Q: What surface does this minibinder cover on its target, protein TusB from Alteromonadaceae?

The target sequence is MILHKLSHSPYSQKNFVSLLTRITDKDGILLTQDATYALSSTEYCQLLLKQTVNVYALEPDTIARGIQPVMSEIQLVDYAEFVTLALKYNNVISW

The 65-residue starting binder is SLEKKIAKIKELMRKAAENAGDPEEKEDFFNFILSVIVRLARKGDPDKAGELFDELERKVKKLLN

A: It covers a largely hydrophobic face of a target helix, made of Tyr79, Ala80, Phe82, Val83, Ala86 and Leu87, and reaches the following loop and strand around Asn90 and Val92. The binder meets this surface with its second and third helices. All structures and binding effects here are predictions, not experimental findings.

Q: Call the best design so far the parent. True or false: compared with it, Leu52Met/Glu55Phe changes binding very little.

A: False; predicted binding deteriorates. In the parent's third helix, Leu52 rests against target Ala80 and Val83, and Glu55 against Leu87. The mutant has no reliably modelled bound position, so its contacts are unknown, and neither substitution can be blamed alone.

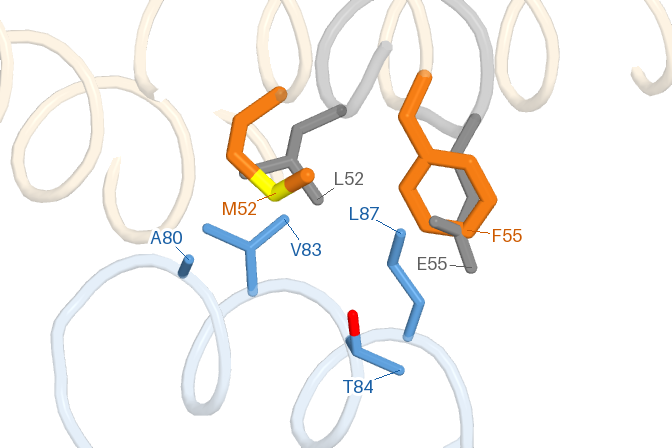
Leu52Met/Glu55Phe, with old side chains in gray and new ones in orange, beside target Ala80, Val83, Thr84 and Leu87 in blue. Only one of the repeated predictions is pictured each time, with dashes for its possible hydrogen bonds; the discussion ignores those that don't recur across predictions.

Q: Any binding penalty from Phe29Ile/Leu52Asp?

A: Yes, a predicted penalty. The parent's Phe29, in the second helix, covers target Ala86 and Val92. The mutant's placement is uncertain, but isoleucine offers less surface, and aspartate would bring a charge to the nonpolar patch beneath binder Leu52. Either could contribute.

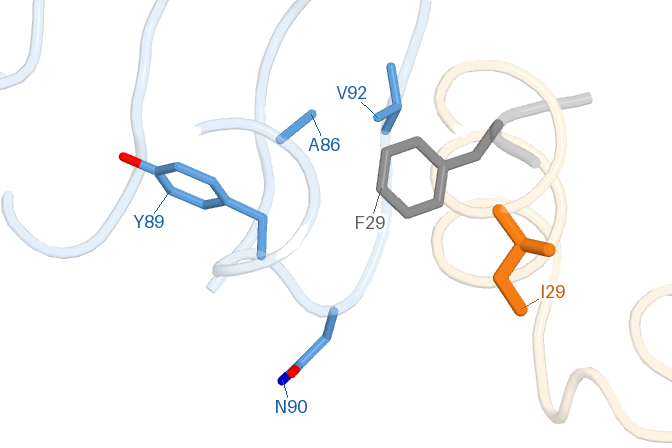
Phe29Ile, laid onto the parent's pose, near target Ala86, Tyr89, Asn90 and Val92.

Q: Does Asp45Met undermine what the parent already does well?

A: No, it is predicted to keep pace. Position 45 lies in a binder loop, where neither side chain makes lasting contact with the target. The substitution is not kept.

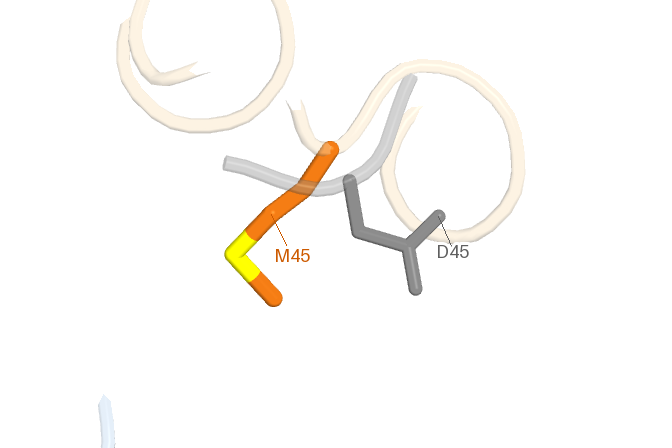
Asp45Met, with no target residue close enough to be drawn.

Q: What does Lys26Gly/Lys59Arg do to affinity?

A: It reduces predicted affinity. Both lysines hydrogen-bond to the target backbone, Lys26 from the second helix to Asn90, and Lys59 from the third to Leu87. Glycine has no side chain to make such a bond and tends to loosen helices. That is a plausible cause, but the mutant cannot be placed with confidence, and arginine may share the blame.

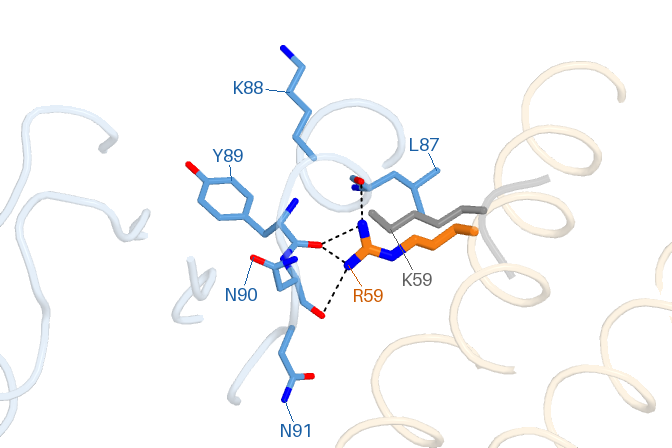
Lys59Arg near target Leu87, Lys88, Tyr89 and Asn90.

Q: Tell me what Phe29Tyr does to affinity.

A: It leaves predicted affinity about unchanged. The added hydroxyl hydrogen-bonds to the backbone of target Ala86 and Tyr89, while the ring keeps Val92 and trades packing against Ala86 for Asn91. Binder Lys59 also gains a bond to the Tyr89 backbone. The new bonds may only repay the cost of taking polar groups out of water. The starting design remains the parent.

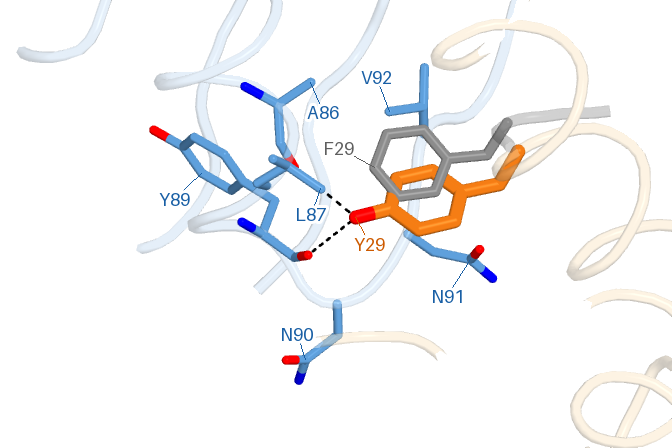
Phe29Tyr beside target Ala86, Tyr89, Asn91 and Val92.

Q: True or false: Phe29Met/Ile33Leu/Leu52Val/Glu55Gln changes binding very little.

A: False; predicted binding improves, and this mutant becomes the parent. In the second helix, Met29 keeps target Val92 and touches Asn91 instead of Ala86, while Leu33 keeps Ala86 and Leu87 and exchanges Val83 for Phe82. In the third, the smaller Val52 still covers Ala80 and Val83, and Gln55 leaves Leu87 to lie against Thr84 and hydrogen-bond to it. Elsewhere, binder Leu56 picks up target Leu87, and binder Arg39 loses its hydrogen bond to Tyr79. The hydrophobic faces may now mesh better, but no single substitution can take the credit.

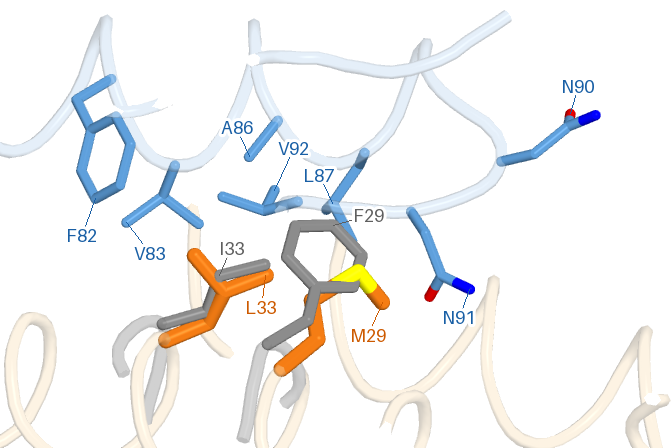
Ile33Leu and Phe29Met beside target Phe82, Ala86, Leu87, Asn91 and Val92.

Q: Any penalty from Val36Leu/Val52Phe on this new parent?

A: Yes, a large predicted one. Val36, in the second helix, nestles among target Tyr79, Phe82 and Val83, and binder Val52 also meets Val83. Enlarging both could hold the helices off the target, though there is no dependable model of the complex to confirm it.

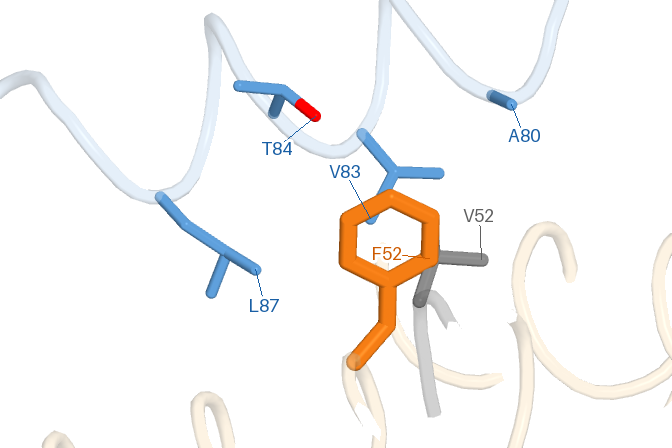
Val52Phe, from the double mutant, near target Ala80, Val83, Thr84 and Leu87.

Q: Does Val52Phe alone undermine the parent?

A: Yes, predicted binding suffers severely, and the mutant finds no convincing placement. Both leucine and valine at this position fit against target Ala80 and Val83, so a rigid aromatic ring is probably more than the space allows.

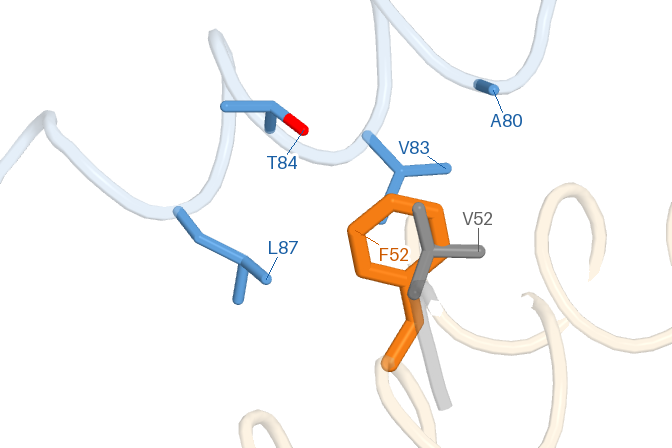
Val52Phe near target Ala80, Val83, Thr84 and Leu87.

Q: What does Phe32Arg/Arg39His/Leu40Lys/Val52Phe do to affinity?

A: It reduces predicted affinity, and the binder sits differently. In the second helix, Phe32 touches target Lys5 and Phe82, whereas Arg32 has no steady partner; position 39 has none before or after. Leu40's packing against Ala80 gives way to a hydrogen bond from Lys40 to Tyr79, and position 52 moves from Ala80 and Val83 to Tyr79. Lost nonpolar packing may explain the decline, but the four effects cannot be separated.

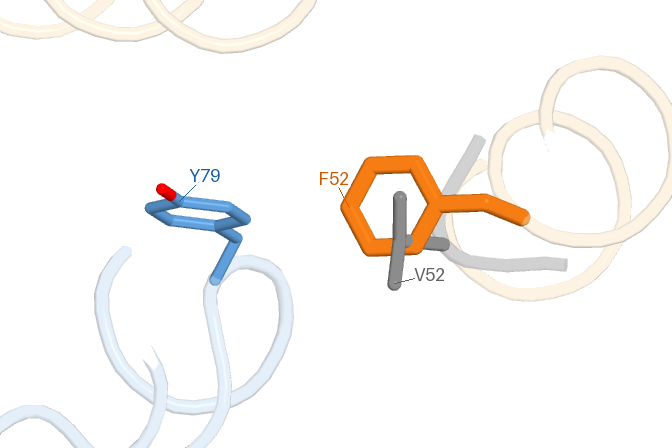
Val52Phe near target Tyr79, with the parent laid onto the new pose.

Q: Tell me what Phe32Leu does to affinity.

A: It raises predicted affinity and is carried forward. Leucine keeps target Phe82 but lets go of Lys5. Binder Met29 gains contact with Leu87, while binder Glu25 loses Asn91. A smaller hydrophobic side chain may let the helix settle more comfortably, although the contacts alone do not clearly explain the gain.

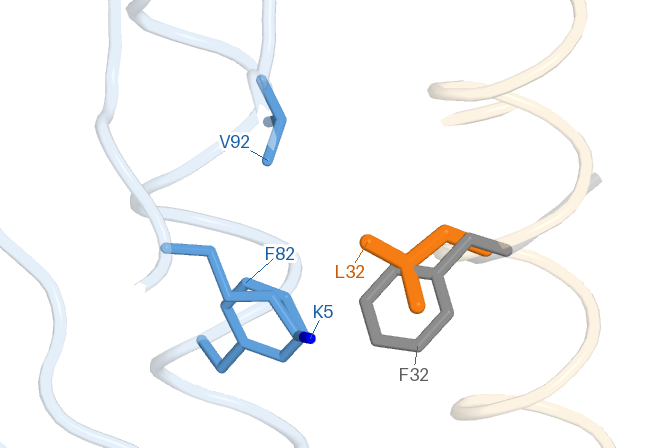
Phe32Leu beside target Lys5, Phe82 and Val92.

Q: True or false: Leu2Arg/Glu25Gln changes binding very little.

A: False; computed binding improves, and both substitutions join the parent. In the second helix, Glu25 touches target Ile93, and the neutral Gln25 reaches Asn91 as well, while binder Met29 gives up Leu87. An amide may lie against this strand more easily than a charged carboxylate. Position 2, in the first helix, has no steady target contact either way, but an indirect contribution from Arg2 cannot be excluded.

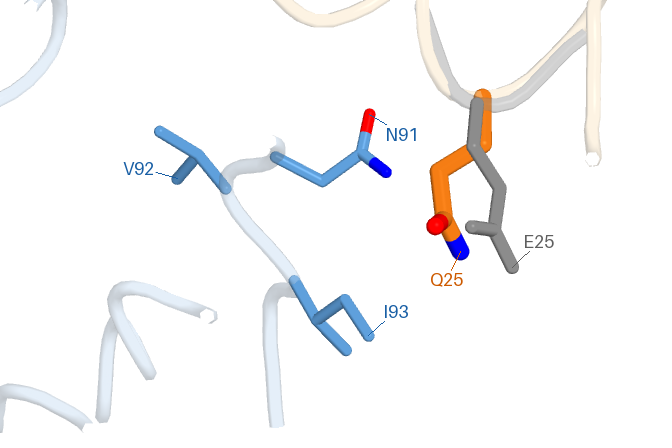
Glu25Gln beside target Asn91, Val92 and Ile93.

Q: Any penalty from Val52Phe in this background?

A: Yes, a large one is predicted. Valine sits against target Ala80 and Val83, and with phenylalanine the binder again has no trustworthy placement. The substitutions adopted since seem to have made no room for the ring.

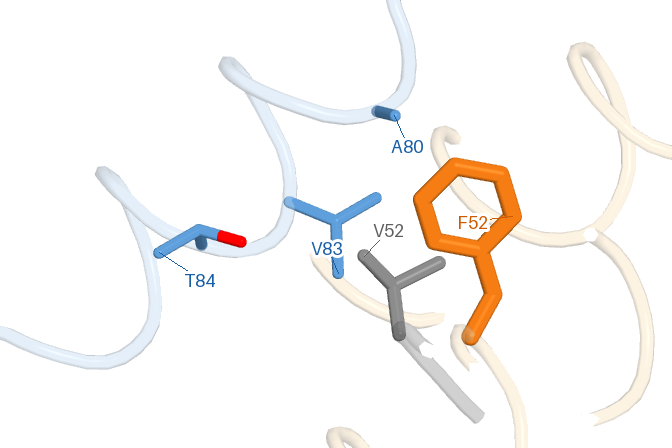
Val52Phe, laid onto the parent's pose, near target Ala80, Val83 and Thr84.

Q: Does Met29Tyr undermine what the parent does well?

A: Yes, predicted binding is far worse. Met29 lies against target Asn91 and Val92. Tyrosine keeps Val92, shifts onto Ala86 and hydrogen-bonds to the backbone of Ala86 and Tyr89, but neither it nor binder Gln25 now touches Asn91. Tyrosine matches phenylalanine in the starting design, so its cost appears to depend on what it replaces and what surrounds it. The remodelled interface may need methionine's flexibility.

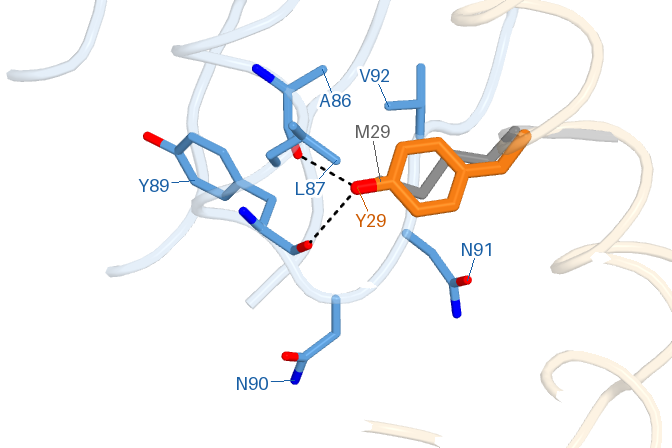
Met29Tyr beside target Ala86, Tyr89, Asn91 and Val92.

Q: What does Met29Arg do to affinity?

A: It sharply reduces predicted affinity, leaving no reliable bound arrangement. Arginine is flexible too, but it would put a charge where methionine meets target Asn91 and the nonpolar Val92, and partly burying that charge is likely to be costly.

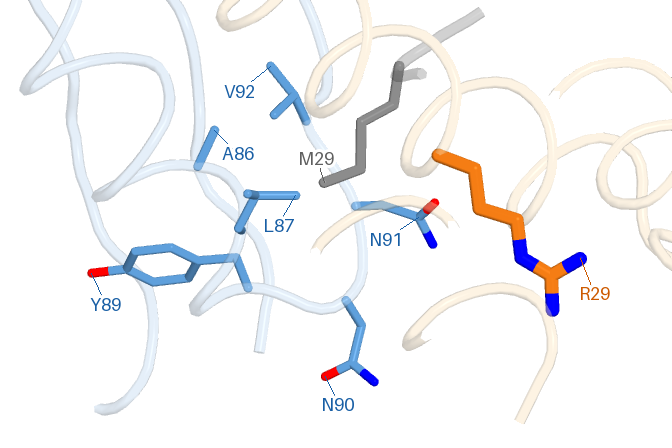
Met29Arg, laid onto the parent's pose, near target Ala86, Asn91 and Val92.

Q: Tell me what Met29His/Leu40Lys/Val52Asp/Gln55Leu does to affinity.

A: It lowers predicted affinity greatly. The first three substitutions put polar or charged groups where the parent covers target Val92, Ala80 and Val83, and Leu55 cannot make glutamine's hydrogen bond to Thr84. Any of these could matter, and the mutant's position is too uncertain to say which.

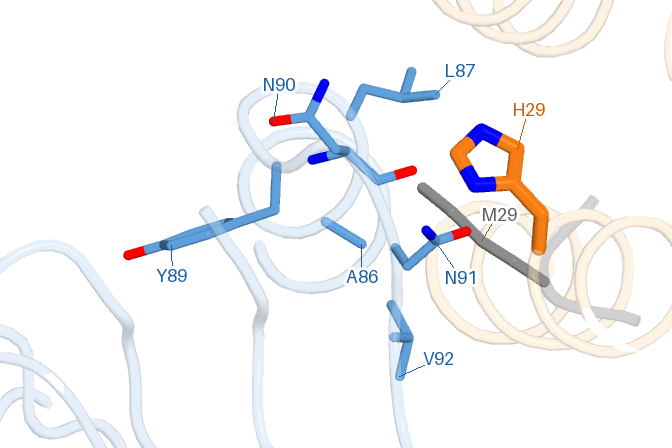
Met29His, laid onto the parent's pose, near target Ala86, Asn91 and Val92.

Q: True or false: Val36Leu alone changes binding very little.

A: False; predicted binding deteriorates badly. Valine fits among target Tyr79, Phe82 and Val83, while the leucine mutant cannot be placed reliably. Both are hydrophobic, so the likely trouble is shape: leucine reaches farther and branches at a different carbon.

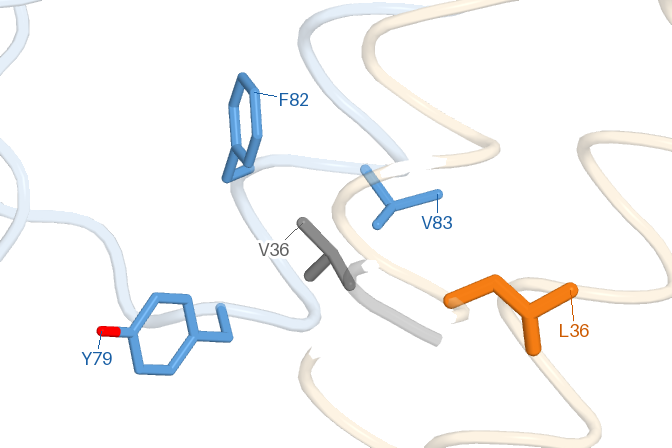
Val36Leu, laid onto the parent's pose, near target Tyr79, Phe82 and Val83.

Q: Any penalty from Met29Tyr/Val36Leu?

A: Yes, a heavy predicted penalty, as with each substitution alone. The pair alters binder residues facing both the target strand at Val92 and the helix around Phe82. No credible complex emerges, and neither substitution rescues the other.

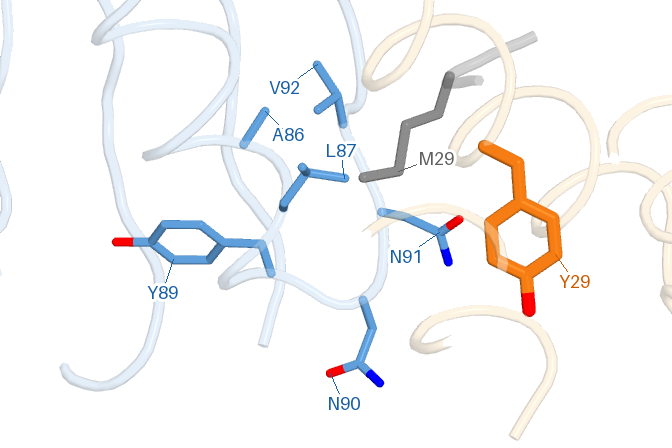
Met29Tyr, from the double mutant laid onto the parent's pose, near target Ala86, Tyr89 and Val92.

Q: Which design comes out best overall?

A: The one carrying Leu2Arg/Glu25Gln/Phe29Met/Phe32Leu/Ile33Leu/Leu52Val/Glu55Gln. It is predicted to bind far better than the starting design, and its interface is modelled with confidence.

Its sequence is SREKKIAKIKELMRKAAENAGDPEQKEDMFNLLLSVIVRLARKGDPDKAGEVFDQLERKVKKLLN

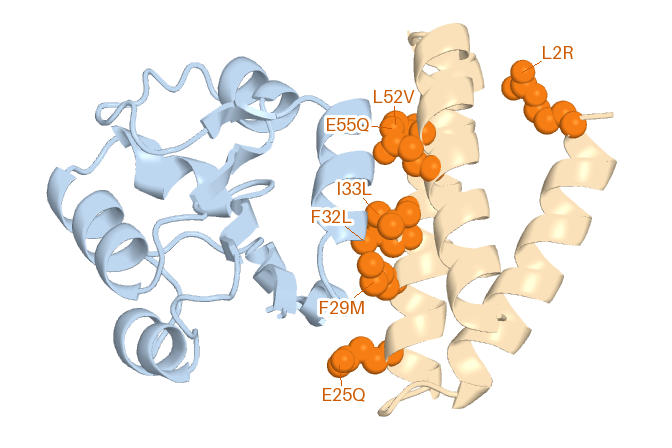
The whole final complex, with the target pale blue, the binder pale orange and side chains that differ from the start as orange spheres.

Q: So what does this target want from a binder?

A: The predictions favor aliphatic side chains of modest size along the target helix. Binder Leu33, Val36 and Ile37 together cover target Tyr79, Phe82, Val83, Ala86 and Leu87. Binder Leu40 and Val52 meet Ala80, and Leu56 and Lys59 meet Leu87. Leucine is preferred to phenylalanine at binder position 32, even though it has no steady contact in the final model, and flexible, uncharged Met29 suits the target strand.

Polar residues line the edges. Binder Gln25 lies against target Asn91 and Ile93, Lys26 hydrogen-bonds to the Asn90 backbone, Gln55 bonds to Thr84, and Lys48 forms a salt bridge with Asp78, although none of these contributions is isolated.

The predictions most clearly disfavor leucine at binder position 36, phenylalanine at 52, and tyrosine or arginine in place of Met29. Charges at 32, 40 and 52 also look unwise, though they appear only alongside other substitutions. On this surface, a close nonpolar fit seems to matter more than added bulk or extra hydrogen bonds.